# A minibinder on the helical face of an Hpt domain

The starting design is a 64-residue helical minibinder that lays its second helix across an Hpt domain-containing protein from an unclassified Thiomicrorhabdus. Every structure and binding effect described here is a computational prediction, with no measurement behind it.

Target sequence: MQASQSSSHDVVSQERLDELNTLIGEQLPLVLNTYIDTSSINVDELLNAQERRDYIHMASVCHKLKGSASSIGATNLPQLCVQLEELLNQTKDINEIPKVLSMIQTENSAIIHTLKNYLNSLNT

Starting binder: MRKKIEAEIEEIRGRIRQLDNEVLRLFLAYYLSNVVERGGDEEIEAFLRKMRRIIDEHEEEERR

In the loop before helix 2, binder Asn21 hydrogen-bonds to target Ser68 and the backbone of Lys64. Binder Glu22, Val23 and Leu26 gather around target Thr34, while binder Phe27, Tyr30 and Tyr31 cover a largely aliphatic patch formed by target Leu20, Leu23, Ile24, Leu30 and Val31. From helix 3, binder Glu62 hydrogen-bonds to target His63. Each candidate is built on the current lead, initially this design, and compared with it.

## The contact face of helix 2

The first candidate is L24F/Y31L. Binder Leu24 grazes target Ser71, and binder Tyr31 rests on target Leu23. For this variant, the predicted binding affinity declines. No reliable pose emerges, so the harm could come from added bulk at 24, the missing ring at 31, or both.

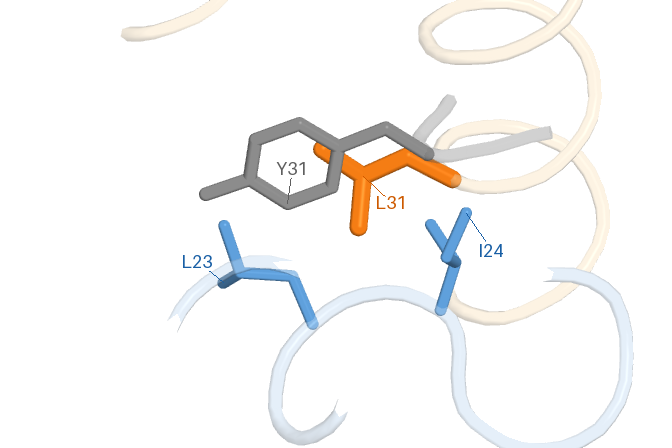
The Y31L substitution beside target Leu23 and Ile24, with the old side chain gray, the new one orange and target residues blue. Here and below, any dashes link polar atoms that lie close in one sampled model; some don't hold up in repeat predictions, and the text doesn't count them.

L26H/F27V changes the middle of the helix, where binder Leu26 meets target Thr34 and binder Phe27 lies against target Leu20, Leu23 and Ile24. Adding this pair should make binding weaker. The binder's placement becomes uncertain. Histidine brings polarity to a greasy surface and valine has little reach, but their effects cannot be separated.

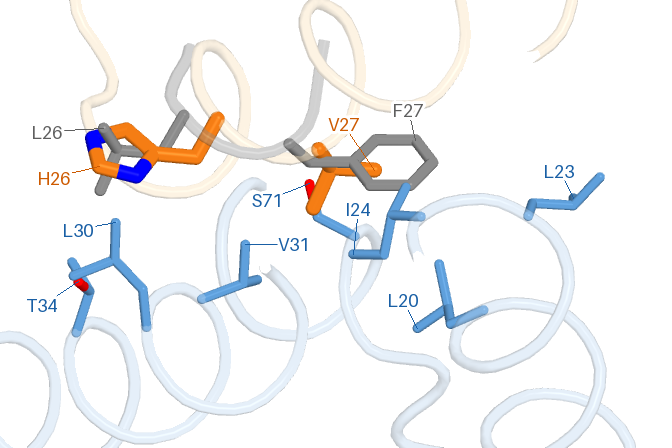
L26H and F27V among target Leu20, Leu23, Ile24, Leu30, Val31 and Thr34.

V23I adds a carbon to a binder side chain nestled among target Thr34, Tyr35 and Ser68. With V23I, the binder is predicted to grip the target better, and this becomes the current lead. Isoleucine keeps those neighbors and also reaches target Ser71, probably filling the hollow more completely. Binder Asn21 changes partners too, leaving target Lys64 and Ser68 for hydrogen bonds to Ser71 and the Gly67 backbone.

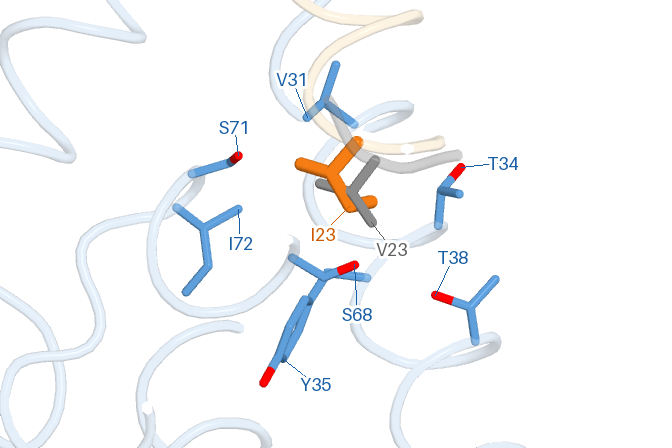
V23I with target Thr34, Tyr35, Ser68 and Ser71.

Y30D replaces the binder ring that spreads over target Ile24, Gln27, Leu30 and Val31. Swapping in Y30D is expected to leave a much weaker binder, and no convincing complex forms. Aspartate presumably covers little of this patch while setting a charge against hydrocarbon.

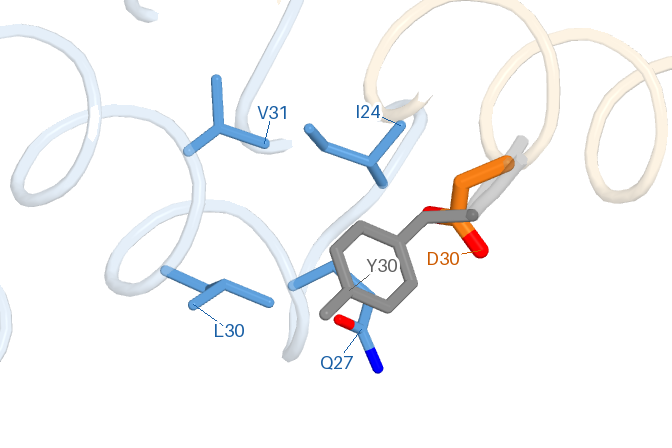
Y30D facing target Ile24, Gln27, Leu30 and Val31.

## The two ends of the contact strip

In the current lead, binder Asn34 hydrogen-bonds to the backbone of target Leu23, and N34V puts a nonpolar group of similar size there. Under N34V, the computed affinity moves downward. The pose is unresolved, but a valine side chain cannot make that hydrogen bond, which is a likely cost.

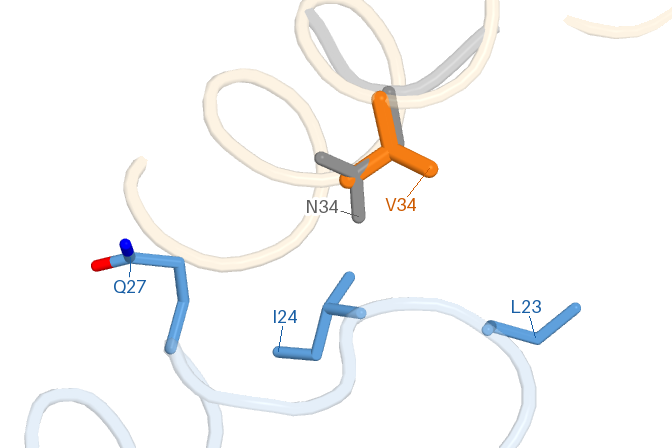
N34V near target Leu23, Ile24 and Gln27.

E22Y/Y31V alters both ends together, with binder Glu22 lying on target Thr34 and binder Tyr31 on target Leu23. After these substitutions, the binder is predicted to bind far more loosely. It finds no dependable position, and this candidate alone cannot tell us whether gaining one ring or losing the other is responsible.

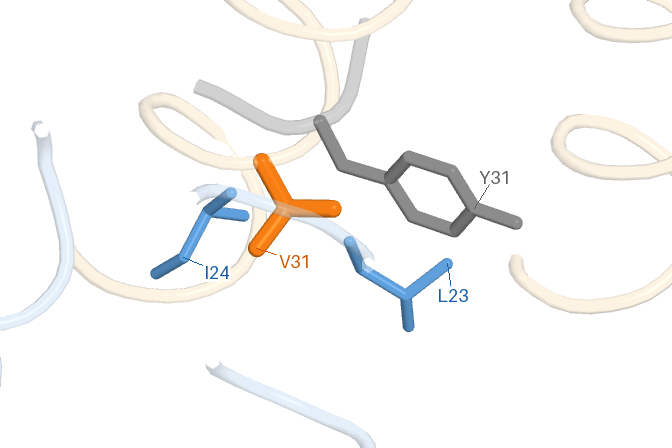
The Y31V substitution of the pair, beside target Leu23 and Ile24.

N21A trims the binder's loop residue that hydrogen-bonds to target Ser71 and the Gly67 backbone. For the N21A variant, the modelled affinity falls steeply, and the docking is no longer well defined. Alanine has no amide to offer either partner, suggesting that these bonds help fix the start of helix 2 on the target.

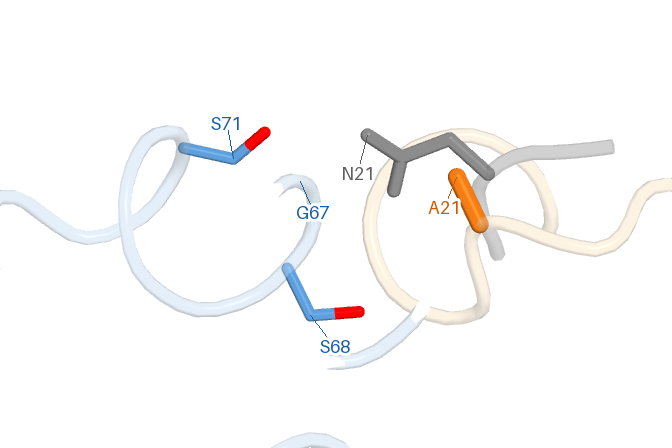
N21A opposite target Gly67, Ser68 and Ser71.

N34Y returns to the binder asparagine bonded to the target's Leu23 backbone, this time with a large aromatic residue. Adding N34Y should make binding much weaker. There is no trustworthy pose to inspect, but tyrosine's hydroxyl probably extends too far to stand in for the amide. Together with valine, this points to a need for a compact hydrogen-bonding group.

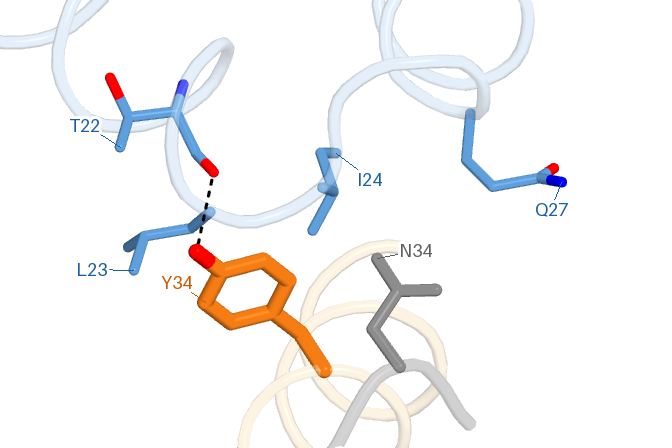
N34Y alongside target Thr22, Leu23, Ile24 and Gln27.

E22D shortens the binder side chain leaning on target Thr34 and keeps its charge. With E22D, the binder is expected to grip the target about as well as before, so the current lead stays. Aspartate makes no lasting contact with the target, which implies that the glutamate's packing contributes little.

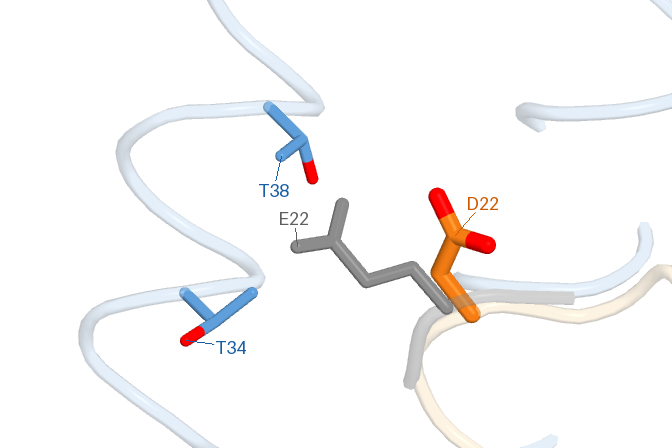
E22D near target Thr34 and Thr38.

Y31V now appears alone, taking away the binder ring that rests on target Leu23. Swapping it in is predicted to leave a far weaker binder, without a settled pose. Valine is probably too short to cover the leucine and suits a helix poorly. This substitution would suffice to explain the E22Y/Y31V result, leaving the effect of E22Y unknown.

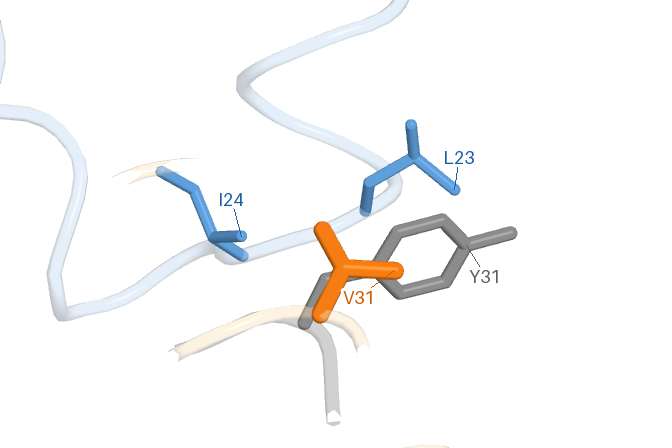
Y31V on its own, beside target Leu23 and Ile24.

## The hydrophobic center and its rim

Y30F removes only the hydroxyl from the binder ring lying over target Ile24, Gln27, Leu30 and Val31. Under Y30F, the predicted affinity moves upward, and the substitution joins V23I in the current lead. Phenylalanine touches the same residues, so the contacts do not explain the gain. Possibly the hydroxyl was shielded from water without a good partner.

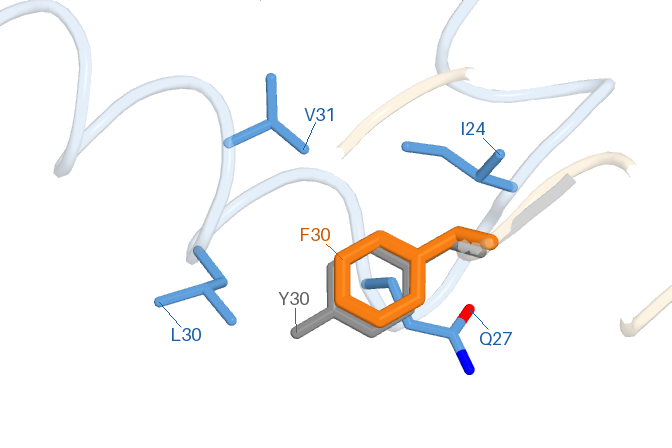
Y30F over target Ile24, Gln27, Leu30 and Val31.

I23E puts a carboxylate where binder Ile23 fits among target Thr34, Tyr35, Ser68 and Ser71. After I23E, the binder is expected to bind much more loosely, and its position cannot be assigned with confidence. Although hydroxyl-bearing residues line this hollow, they apparently cannot repay the cost of burying a charge.

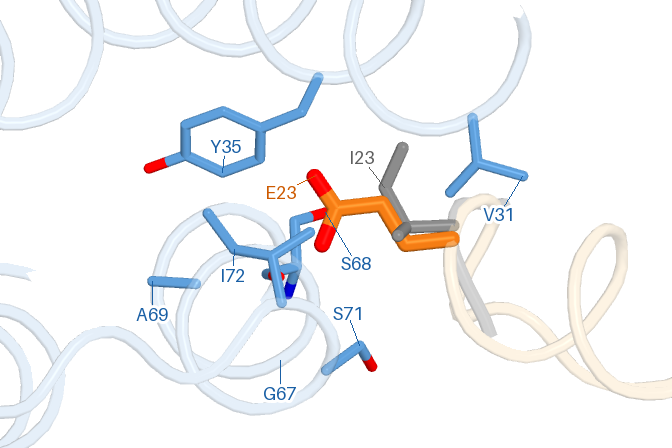
I23E laid onto the earlier design's pose, with target Tyr35, Ser68, Ser71 and Ile72.

Out on helix 3, E62D shortens binder Glu62, which by now only brushes target His63. For this variant, the computed affinity holds steady, and the substitution is not kept. Aspartate does hydrogen-bond to the histidine, but a bond at the rim likely competes with water and yields little.

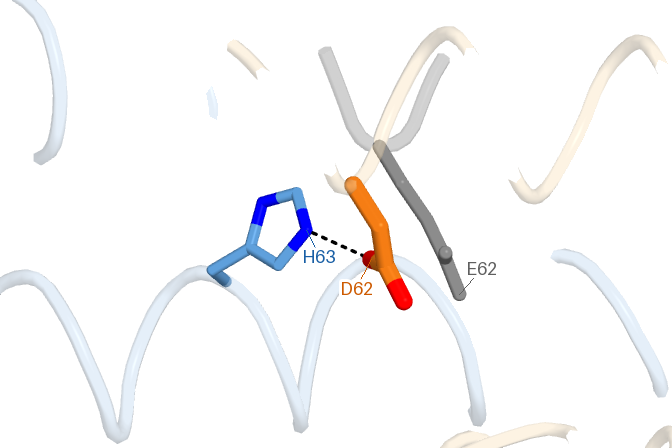
E62D next to target His63.

F27Y adds a hydroxyl to the binder ring packed against target Leu20, Leu23 and Ile24. Adding F27Y should make binding weaker. Tyrosine keeps target Leu20 and Ile24 but loses Leu23, and gains no hydrogen bond to the target. The polar tip seems to sit poorly among these aliphatic side chains.

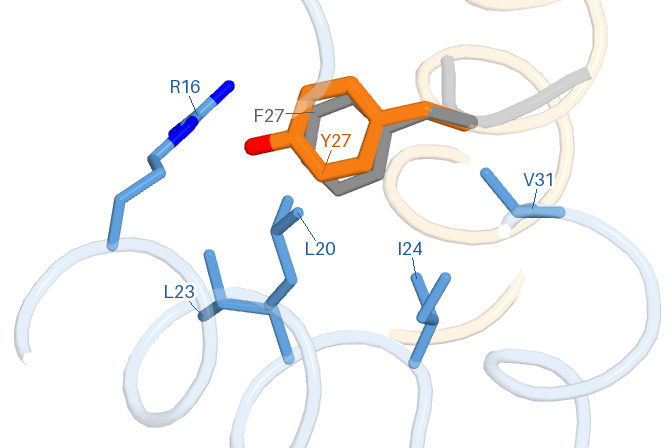
F27Y with target Arg16, Leu20, Leu23, Ile24 and Val31.

L26F enlarges the binder residue resting on target Thr34. With L26F, the binder is predicted to grip the target far worse, and no credible pose results. Phenylalanine is still hydrophobic, so shape is the likelier problem, with a broad, rigid ring fitting badly between the helices.

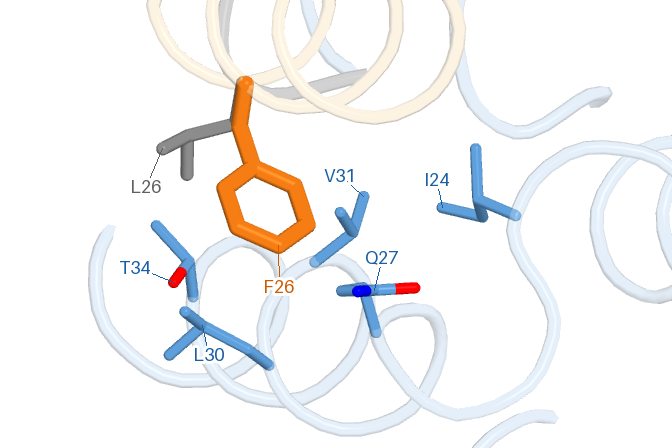
L26F laid onto the earlier design's pose, near target Leu30, Val31 and Thr34.

Y31F strips the hydroxyl from the binder ring on target Leu23. Swapping in Y31F is expected to leave a weaker binder. The ring still meets that leucine, and binder Glu62 now packs against target His63, so no lost contact accounts for the decline. The change that helped at position 30 does not transfer to its neighbor.

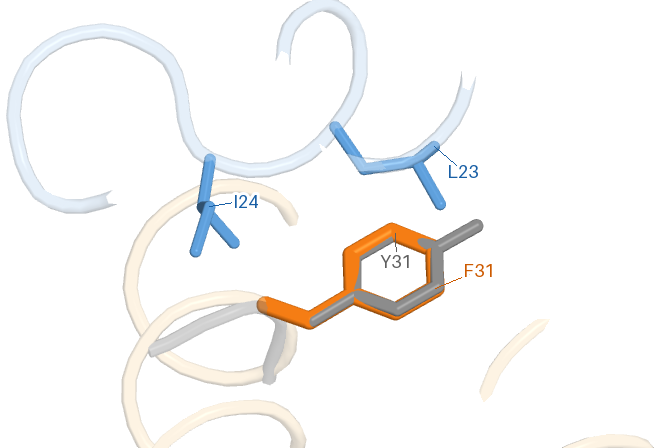
Y31F against target Leu23 and Ile24.

L26M/F27I revisits binder Leu26, on target Thr34, and binder Phe27, on target Leu20, Leu23 and Ile24. Under this pair, the modelled affinity moves upward, and both substitutions enter the current lead. Methionine keeps target Thr34 and extends to Leu30 and Val31. Isoleucine keeps target Leu20 but trades Leu23 and Ile24 for Val31 and Ser71, while binder Glu22 leaves target Thr34. A flexible chain beside a compact one may fit this surface more closely, though neither can be credited alone.

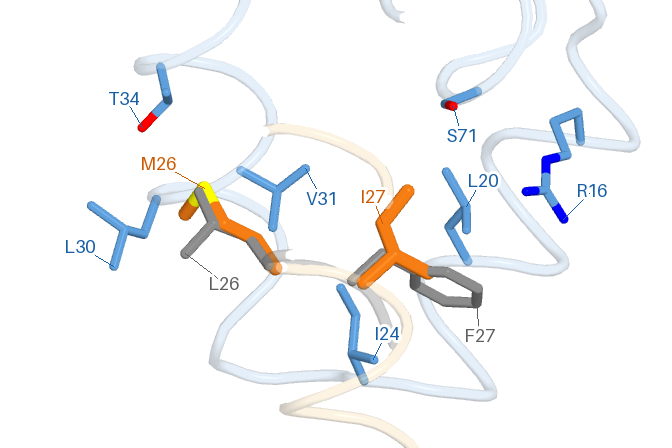
L26M and F27I among target Leu20, Ile24, Leu30, Val31, Thr34 and Ser71.

L24E places an acid where binder Leu24 makes only glancing contact with target Ser71. After L24E, the binder is predicted to bind tighter, and this becomes the current lead. Glutamate hydrogen-bonds to the serine, plausibly putting an underused position to work. Target Arg16 is nearby and may favor the charge, although no direct contact is established.

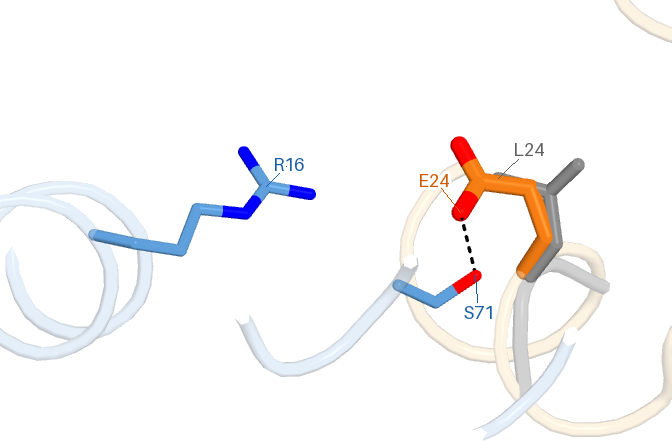
L24E with target Ser71 and Arg16.

## The assembled interface

The best design overall carries V23I/L24E/L26M/F27I/Y30F. It is predicted to bind far better than the starting design, with a confidently modelled interface in which binder Asn34 also hydrogen-bonds to target Gln27.

Final binder: MRKKIEAEIEEIRGRIRQLDNEIERMILAFYLSNVVERGGDEEIEAFLRKMRRIIDEHEEEERR

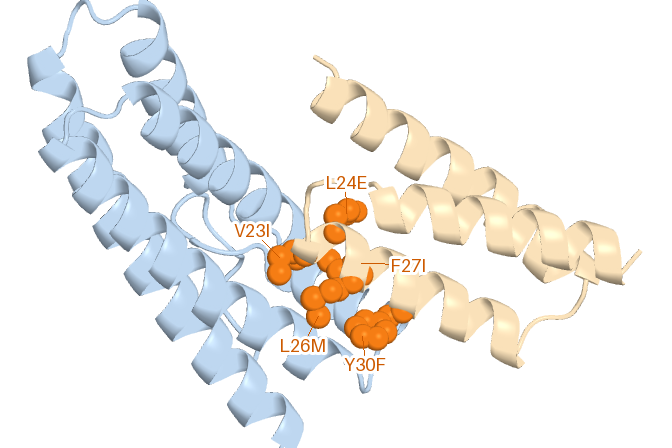
The whole final complex, with the target pale blue, the binder pale orange and the side chains that differ from the start as orange spheres.

The predictions favor a hydrophobic stripe along helix 2, held by hydrogen bonds at both ends. Binder position 23 does best with isoleucine in the hollow by target Tyr35 and Ser68, and position 30 with phenylalanine over target Ile24, Leu30 and Val31. Between them, methionine at 26 and isoleucine at 27 work as a pair around target Val31. Position 31 prefers tyrosine, hydroxyl included, against target Leu23.

At one end, the models favor binder Asn21 bonding to target Gly67 and Ser71, with binder Glu24 sharing that serine. At the other, they favor binder Asn34 against the target's Leu23 backbone and Gln27. Binder positions 22 and 62 accept either acidic residue. The changes to avoid, on these predictions, are an acid at binder position 23 or 30, phenylalanine at 26, tyrosine at 27, a smaller side chain at 31, and the loss of either anchoring asparagine.